# Mutating a minibinder against a bacterial Apea-like HEPN domain-containing protein

The target was an Apea-like HEPN domain-containing protein from bacteria.

Target sequence: MSDPIDVFSSYWRGFNNLFSSVGQGQERDLIKSYLGVNISPEQAQEVLDKNATEIDYLLSQPVIDMRGNGKDTLPNIDAFQGAADTKAKLSELFMVIYQVRCNLEHGQKSPTSDRDVRLCACAAPIVSYVLERNA

Starting minibinder sequence: SSSSSSLASLSPEELEERRKIYVDVAKHMAKRSGKSDISDDAIEKVVDDFLKTARYYNWEQLDYMFIIKFLKFLKQ

Co-folded model of the target and the binder:
Amino acid sequence: MSDPIDVFSSYWRGFNNLFSSVGQGQERDLIKSYLGVNISPEQAQEVLDKNATEIDYLLSQPVIDMRGNGKDTLPNIDAFQGAADTKAKLSELFMVIYQVRCNLEHGQKSPTSDRDVRLCACAAPIVSYVLERNA
Amino acid sequence: SSSSSSLASLSPEELEERRKIYVDVAKHMAKRSGKSDISDDAIEKVVDDFLKTARYYNWEQLDYMFIIKFLKFLKQ
């Protein structure tokens, strides 16, 4: 991959077109609603199985909200680990991926850190899977 | 990047940046689909043909429309 951040960002913009059509409200809620309606439990399990290495990296450390508001993705990591339902796991995983996207958008720190690059490389196939299922 | 891709027309620099991104996206998609034997020339042709029609799309939907078009190309 010549630029994992660009590939991830393109997939995310494509996904944004899907979830923003669901209704009105905050993006986090629209994402959860989209996944709950449009991804079957079998599909959720498949994405979790096929991307296990990538998910392990995404969940290995909290992604800190770069706006400095004291928030991070630790609650989403904990909820992922505690969820019995694969669709709930997928929703919490996408809350982590959403934070990666938000940090890139608000760009006060360089998005070119090795960690940011790896986060995007890991998120890209997961977002791509959801896009491909709705083609 | 702080700039939006929802412009009515793209500068030559913006168009070239989009072209590079879509080639990278297409390669990523082809690899994941098990079709990494598709030539770079074939990928570039699909991207270039898509971008000729880009002015007819809502810029906010452009990435989605390309992704769907390329998925159809991979499935034929």

All structures and outcomes described here were predicted by a computer model, and none was measured.

## 1. E60N

The starting design served as the first reference, and the mutation E60N replaced its Glu60, a residue of helix 3 that formed a backbone hydrogen bond to target Asn17. Predicted binding was stronger, and the variant became the reference.

Asn60 made the same backbone hydrogen bond, so the contacts did not explain the gain. Shortening the side chain or removing its negative charge may have suited this spot.

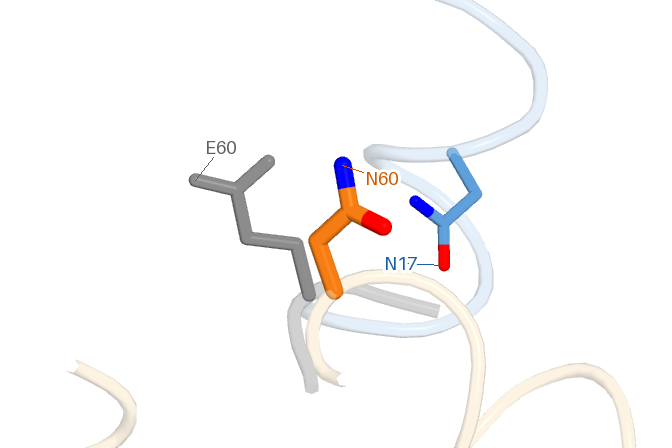
The E60N site beside target Asn17, with the old side chain in gray, the new one in orange and the target residue in blue. Dashes in these pictures mark polar contacts in a single prediction; a bond that most other predictions lack is treated as absent in the text.

## 2. D63F

Binder Asp63, also in helix 3, lay against target Ser10 and Arg13, forming a hydrogen bond with the first and a salt bridge with the second. The mutation D63F put phenylalanine in its place. By the model, the variant was far less likely to bind, and the reference was retained.

No reliable complex emerged from which to read new contacts. A phenyl ring offers neither a negative charge for arginine nor an oxygen for the serine hydroxyl, so the loss of both polar interactions was a likely cause.

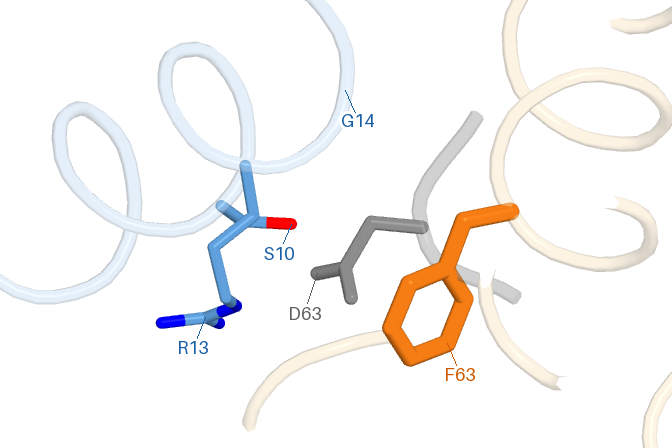
D63F superimposed on the reference pose, with target Ser10, Arg13 and Gly14.

## 3. R32E+N60R

This trial changed the charge at two binder positions. Arg32 in helix 1 rested on target Pro125 and, in the reference, hydrogen-bonded to its backbone, while Asn60 had its backbone bond to target Asn17. With R32E+N60R, predicted binding was much weaker, and neither mutation was kept.

The model could not place the binder with confidence. Glutamate cannot donate a hydrogen bond to a backbone carbonyl and might have been repelled by nearby target Glu132. Arginine at position 60 might equally have been unwelcome near target Arg13, and the trial could not separate the two effects.

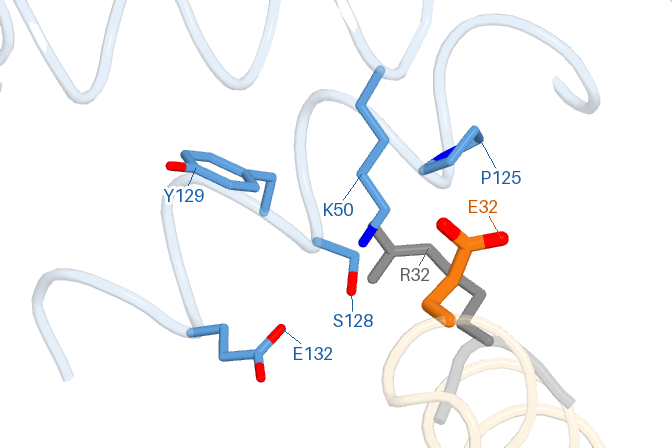
R32E with target Lys50, Pro125, Ser128, Tyr129 and Glu132.

## 4. Q61K+D63F

The pair Q61K+D63F altered binder Gln61, which only grazed target Asn17, together with Asp63, the partner of target Ser10 and Arg13. Predicted binding weakened sharply, leaving the reference in place.

The bound arrangement was too uncertain to interpret. Because D63F alone had caused a large loss, it was probably sufficient here too. Lysine at position 61 did not rescue it, but its own effect remained unknown.

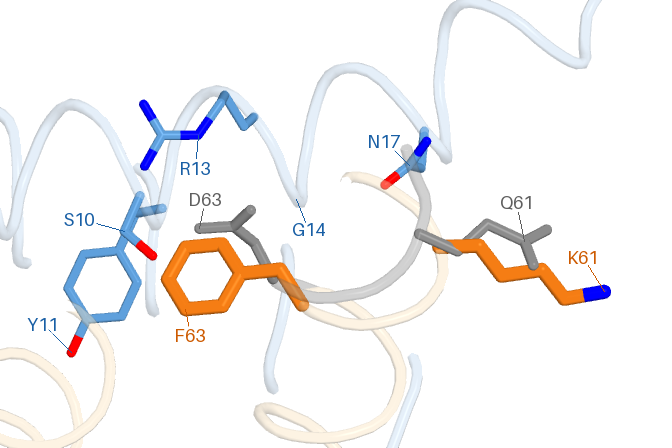
Q61K+D63F laid onto the reference pose, with target Ser10, Tyr11, Arg13, Gly14 and Asn17.

## 5. I21Y

Ile21 in binder helix 1 leaned against target Asp6, and I21Y exchanged this branched aliphatic residue for a longer aromatic one. The model judged the result much less likely to bind, and it was set aside.

No dependable contacts could be assigned to Tyr21. One plausible reading was that the gap between the binder and target helices had too little room for a rigid ring.

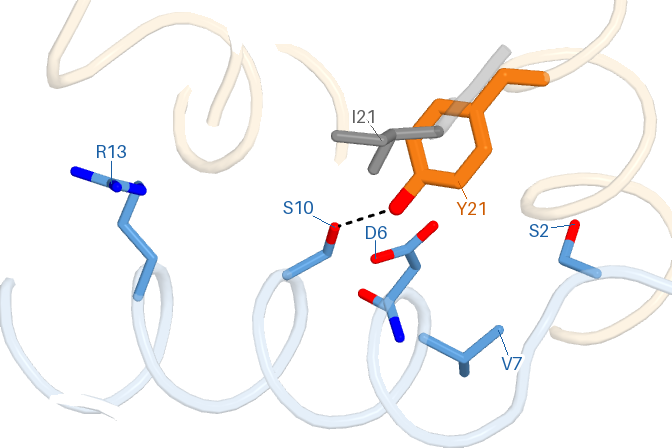
I21Y with target Ser2, Asp6, Val7, Ser10 and Arg13.

## 6. D63Q

With D63Q, a neutral amide replaced the binder carboxylate that engaged target Ser10 and Arg13. Predicted binding was far weaker than for the reference, so Asp63 stayed.

The variant had no convincing docked position. Glutamine can form hydrogen bonds, but it is one carbon longer than aspartate and cannot form a salt bridge. Taken with D63F, this suggested that polarity alone was insufficient and that the site needed the charge, the short reach or both.

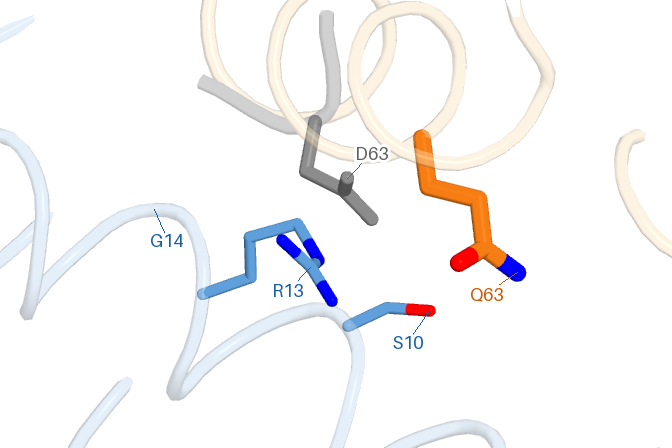
D63Q with target Ser10, Arg13 and Gly14.

## 7. R32H

The mutation R32H placed histidine where binder Arg32 had touched target Pro125 and bonded to its backbone. The variant was less likely to bind, by the model, and was not carried forward.

His32 still lay against Pro125, but the hydrogen bond was gone. Histidine is shorter than arginine and mostly uncharged, so it probably could not reach the carbonyl, and it would have offered less attraction to nearby target Glu132.

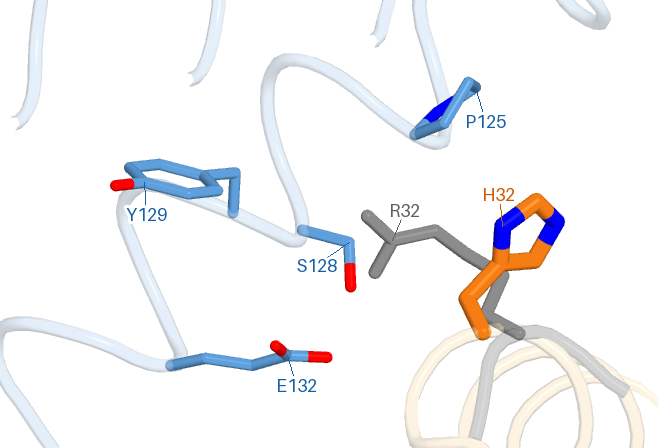
R32H with target Pro125, Ser128, Tyr129 and Glu132.

## 8. D24Y

Binder Asp24, in helix 1, contacted target Ser2 and sat close to the like charge of target Asp6. Replacing it with tyrosine in D24Y made predicted binding much weaker. The reference did not change.

The model settled on no trustworthy complex, which left the cause unclear. Any relief of charge repulsion was apparently outweighed, perhaps by the difficulty of fitting a large ring beside the start of the target chain.

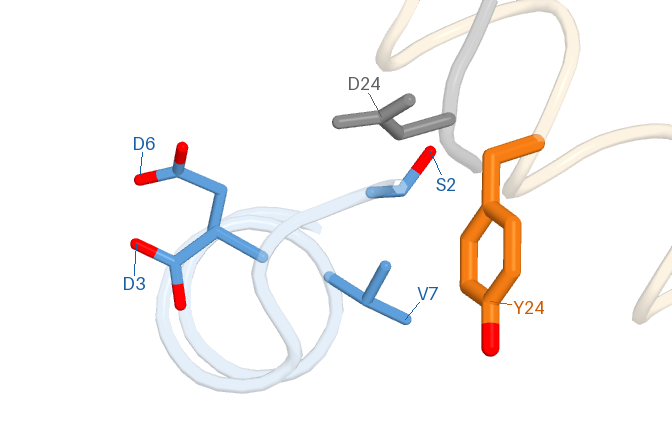
D24Y with target Ser2, Asp3, Asp6 and Val7.

## 9. H28N+Y64N

Two binder rings became small amides in H28N+Y64N. His28 in helix 1 had contacted target Val7, Tyr11, Ala124 and Pro125, with a hydrogen bond to Tyr11. Tyr64 in helix 3 had covered target Gly14, Asn17, Leu18 and Leu131. The double mutant proved far less likely to bind in the model and was discarded.

Its position on the target could not be established. Each ring had spanned two target helices, and asparagine was probably too small and polar to do the same. The loss could not be assigned to either mutation alone.

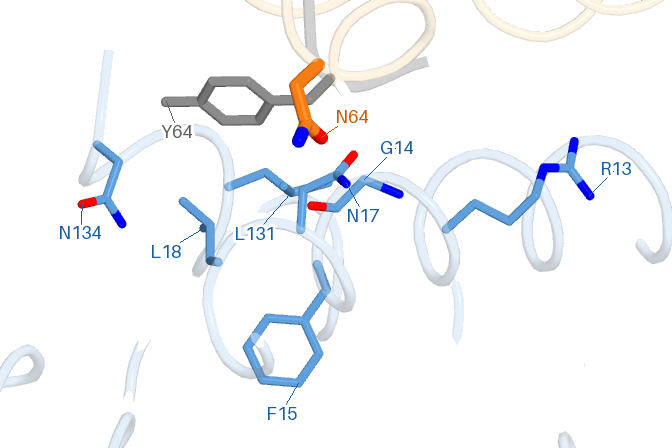
Y64N overlaid on the reference pose, with target Arg13, Gly14, Phe15, Asn17, Leu18, Leu131 and Asn134.

## 10. L71K

Leu71 in binder helix 3 rested against target Glu132, and L71K introduced a positive charge there. Predicted binding was essentially unchanged, and the reference kept its leucine.

Lys71 preserved the contact with Glu132 and added a hydrogen bond to its backbone, but it also approached the positive charge of target Arg133. The gain and the repulsion may have cancelled, or both may have mattered little at the edge of the interface.

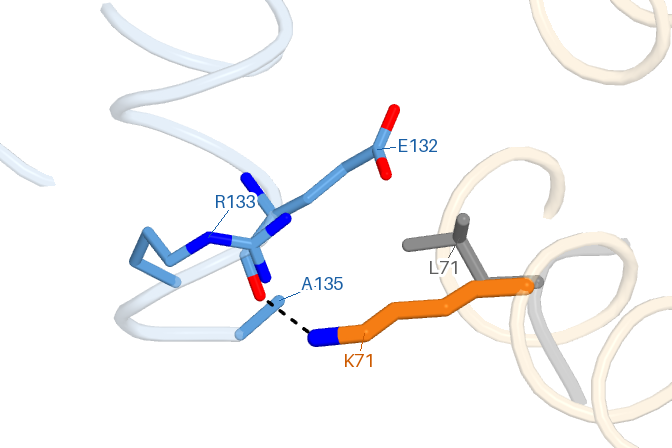
L71K with target Glu132, Arg133 and Ala135.

## 11. I68F

The mutation I68F enlarged binder Ile68, a helix 3 residue in contact with target Ala135. Much weaker predicted binding followed, and isoleucine was retained.

The prediction was too uncertain to show where the ring went. Since both residues are hydrophobic, size and shape were the likelier explanation: a broad, flat side chain may have kept helix 3 from seating against the target.

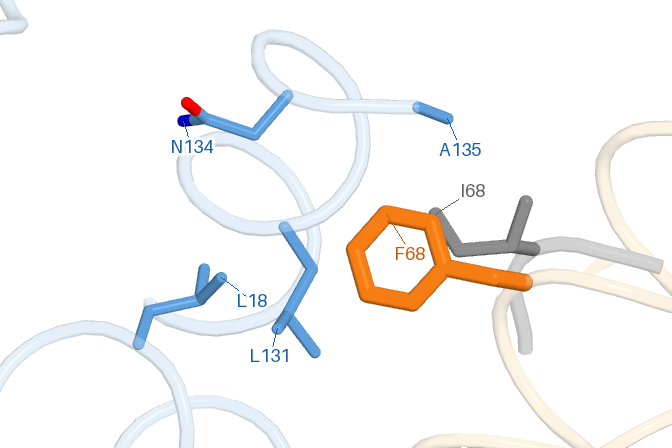
I68F with target Leu18, Leu131, Asn134 and Ala135.

## 12. R32V

In R32V, a short hydrophobic residue replaced the binder arginine that lay on target Pro125 and bonded to its backbone. The model found this variant far less likely to bind than the reference, which stood.

No credible interface remained to inspect. Valine cannot form the side-chain hydrogen bond, may have been too short to keep even the contact that histidine preserved, and is less favorable in a helix than arginine. All the substitutions tried here were consistent with a preference for a long, positively charged side chain.

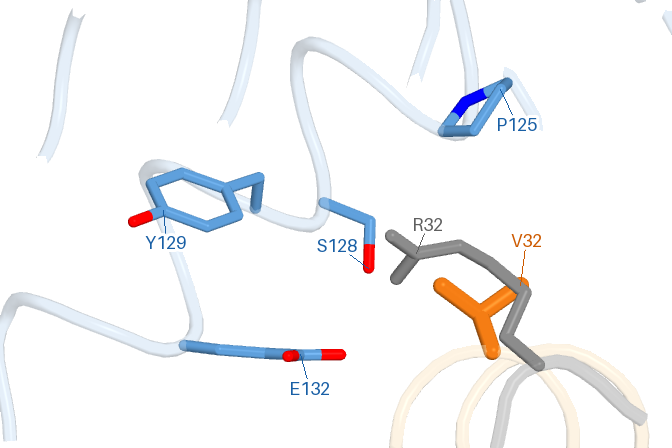
R32V with target Pro125, Ser128, Tyr129 and Glu132.

## 13. W59F

Binder Trp59, in helix 3, had no persistent contact with the target, and W59F reduced it to a smaller aromatic residue. The mutation strengthened predicted binding, giving a new reference that carried E60N+W59F.

Phe59 made no steady target contact either. Elsewhere, binder Asn60 lost its backbone bond to target Asn17, and binder Arg18 came near the like charge of target Arg13. Neither change explained an improvement. The smaller ring may have acted indirectly, by altering how the binder's own helices fitted together.

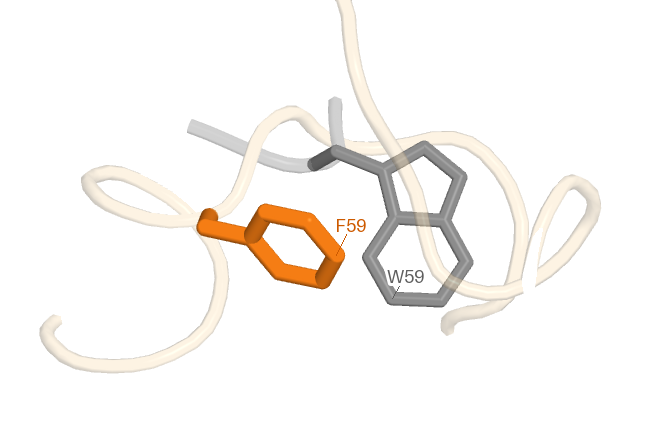
The W59F site, with no target residue near enough to be drawn.

## 14. Q61K+D63F

The pair Q61K+D63F was applied to the new reference, in which binder Gln61 still brushed target Asn17 and Asp63 still held target Ser10 and Arg13. Predicted binding was again far weaker, and both mutations were dropped.

As before, no well-defined complex resulted. Whatever Phe59 contributed, it apparently could not make up for the missing interactions of the aspartate.

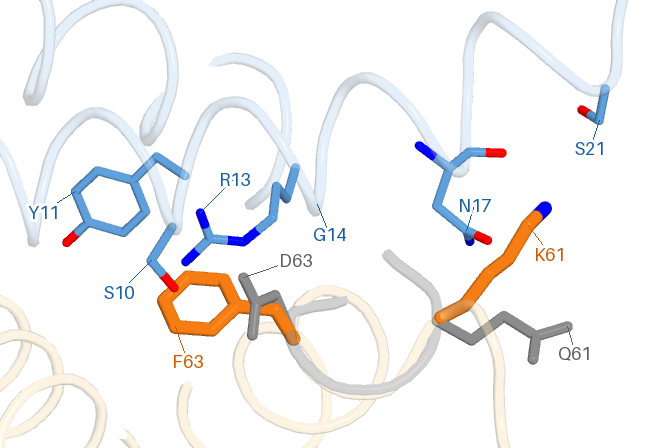
Q61K+D63F placed on the reference pose, with target Ser10, Tyr11, Arg13, Gly14, Asn17 and Ser21.

## 15. S9D+I21V

This trial combined S9D, at a binder loop residue with no lasting target contact, and I21V, at the helix 1 residue lying against target Asp6. By the model, the variant was about as likely to bind as the reference, and it was not adopted.

Asp9 formed no steady contact, while Val21 kept the contact with Asp6. Unless the two mutations offset each other, position 21 tolerated a slightly smaller side chain far better than it had tolerated tyrosine.

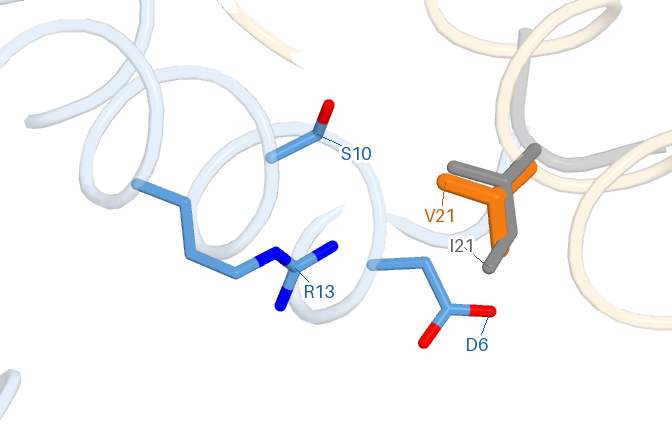
I21V with target Asp6, Ser10 and Arg13.

## 16. D63F

The single mutation D63F was next made in the E60N+W59F reference, where binder Asp63 hydrogen-bonded to target Ser10 and paired with target Arg13. It left the design much less likely to bind, according to the model, and was rejected.

The new contacts could not be determined. The result supported the inference that D63F was enough to account for the loss in trial 14, without any contribution from Q61K.

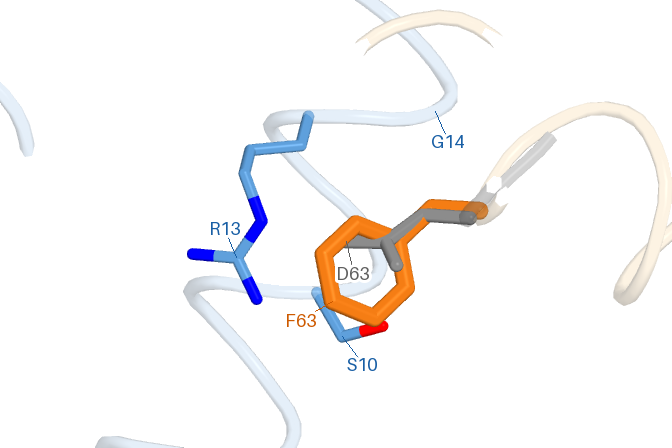
D63F mapped onto the reference pose, beside target Ser10, Arg13 and Gly14.

## 17. H28I

In the current reference, binder His28 sat among target Val7, Tyr11 and Ala124 and hydrogen-bonded to Tyr11. When H28I substituted isoleucine, predicted binding became much weaker, so histidine remained.

The model gave no reliable placement for the variant. Although the surroundings were largely hydrophobic, an aliphatic side chain did not suffice. The site probably favored a flat ring with a hydrogen-bonding nitrogen, a combination that asparagine in trial 9 had also lacked.

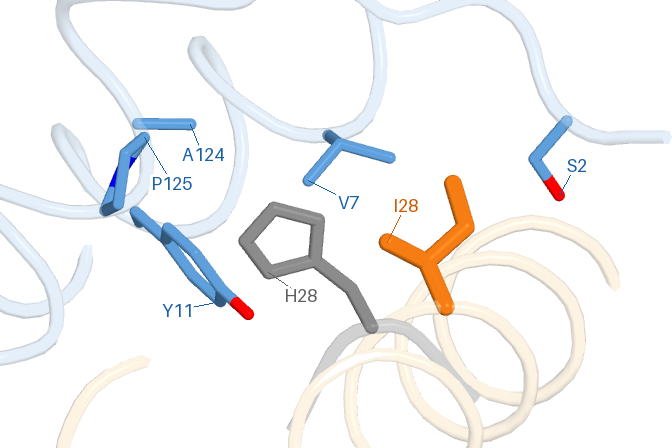
H28I with target Ser2, Val7, Tyr11, Ala124 and Pro125.

## 18. I21V+Y22N

Two neighbors in binder helix 1 were made smaller in I21V+Y22N. Ile21 had contacted target Asp6, whereas Tyr22 had only skimmed target Ser10. The model rated the variant more likely to bind, and it became the reference, with both mutations added to E60N+W59F.

Val21 still touched Asp6, and Asn22 had no stable target contact, so the contacts at these positions offered no clear explanation. I21V had brought no gain alongside S9D, which hinted at a role for removing the tyrosine, but neither mutation was tested alone and the credit belonged to the pair. Less bulk here may have let the binder settle more comfortably on the target.

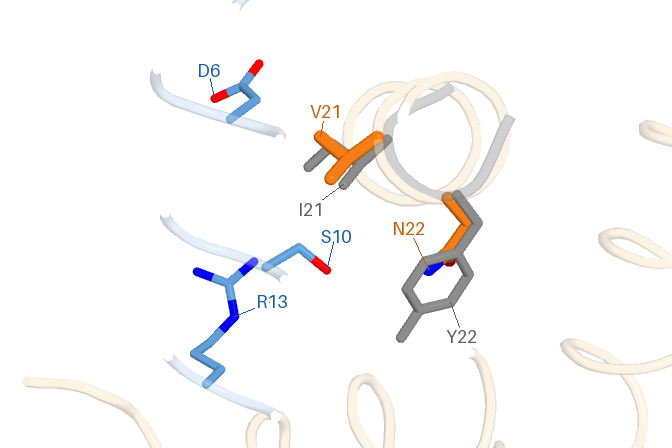
I21V+Y22N with target Asp6, Ser10 and Arg13.

## 19. D63F

In the reference with four mutations, binder Asp63 retained its hydrogen bond to target Ser10 and its salt bridge to target Arg13, and D63F once more exchanged it for phenylalanine. Predicted binding was far weaker, and the reference was kept.

Again the binder could not be located reliably on the target. The same loss in every background suggested that the need for aspartate came from its immediate partners on the target.

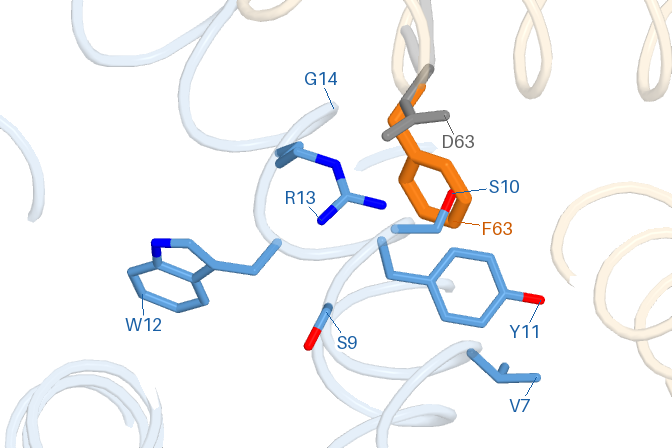
D63F set onto the reference pose, with target Val7, Ser9, Ser10, Tyr11, Trp12, Arg13 and Gly14.

## The final design

The best design was the reference established in trial 18, carrying I21V+Y22N+W59F+E60N. Its predicted binding was much stronger than that of the starting design, and its interface was modelled with confidence.

Final sequence: SSSSSSLASLSPEELEERRKVNVDVAKHMAKRSGKSDISDDAIEKVVDDFLKTARYYNFNQLDYMFIIKFLKFLKQ

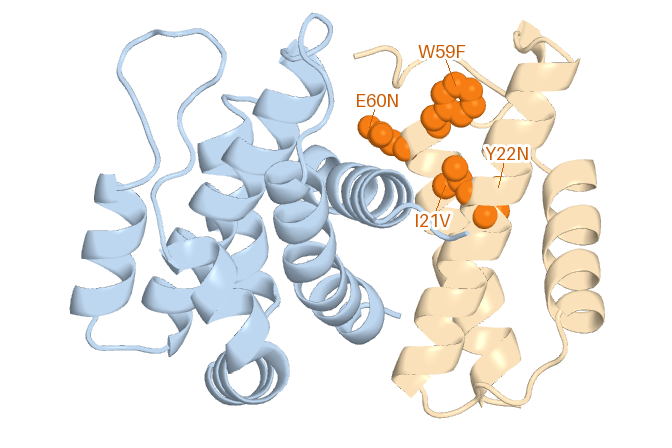
The final complex, with the target in pale blue, the binder in pale orange and the side chains changed by I21V+Y22N+W59F+E60N as orange spheres.

## What the target wanted from a binder

The predictions favored a binder that laid helices 1 and 3 across the target's helices, combining a hydrophobic patch with a few specific polar contacts. The clearest requirement was a short acidic side chain at binder position 63, facing target Ser10 and Arg13. Histidine was preferred at position 28, where it both contacted and hydrogen-bonded to target Tyr11, and a long, basic arginine at position 32, beside target Pro125. The backbone hydrogen bond of Arg32 was absent from the final model, so its reach or charge may have mattered more than that bond.

Binder Tyr64 supplied a broad aromatic surface over target Gly14, Asn17, Leu18 and Leu131, although it was only ever mutated together with His28. Binder Val25, Met29 and Ile67 formed a hydrophobic group around target Tyr11 and were never varied.

The predicted gains all came from smaller side chains around this core. Asparagine was favored at binder position 60, where it finally contacted target Arg13, Asn16 and Asn17 and hydrogen-bonded to Asn16. Phenylalanine was favored at position 59, as was the pair Val21 and Asn22, while position 71 accepted leucine or lysine.

The predictions argued against replacing binder Asp63, His28 or Arg32, and against putting bulky aromatic residues at positions 21, 24 and 68, where compact side chains appeared to fit the target better.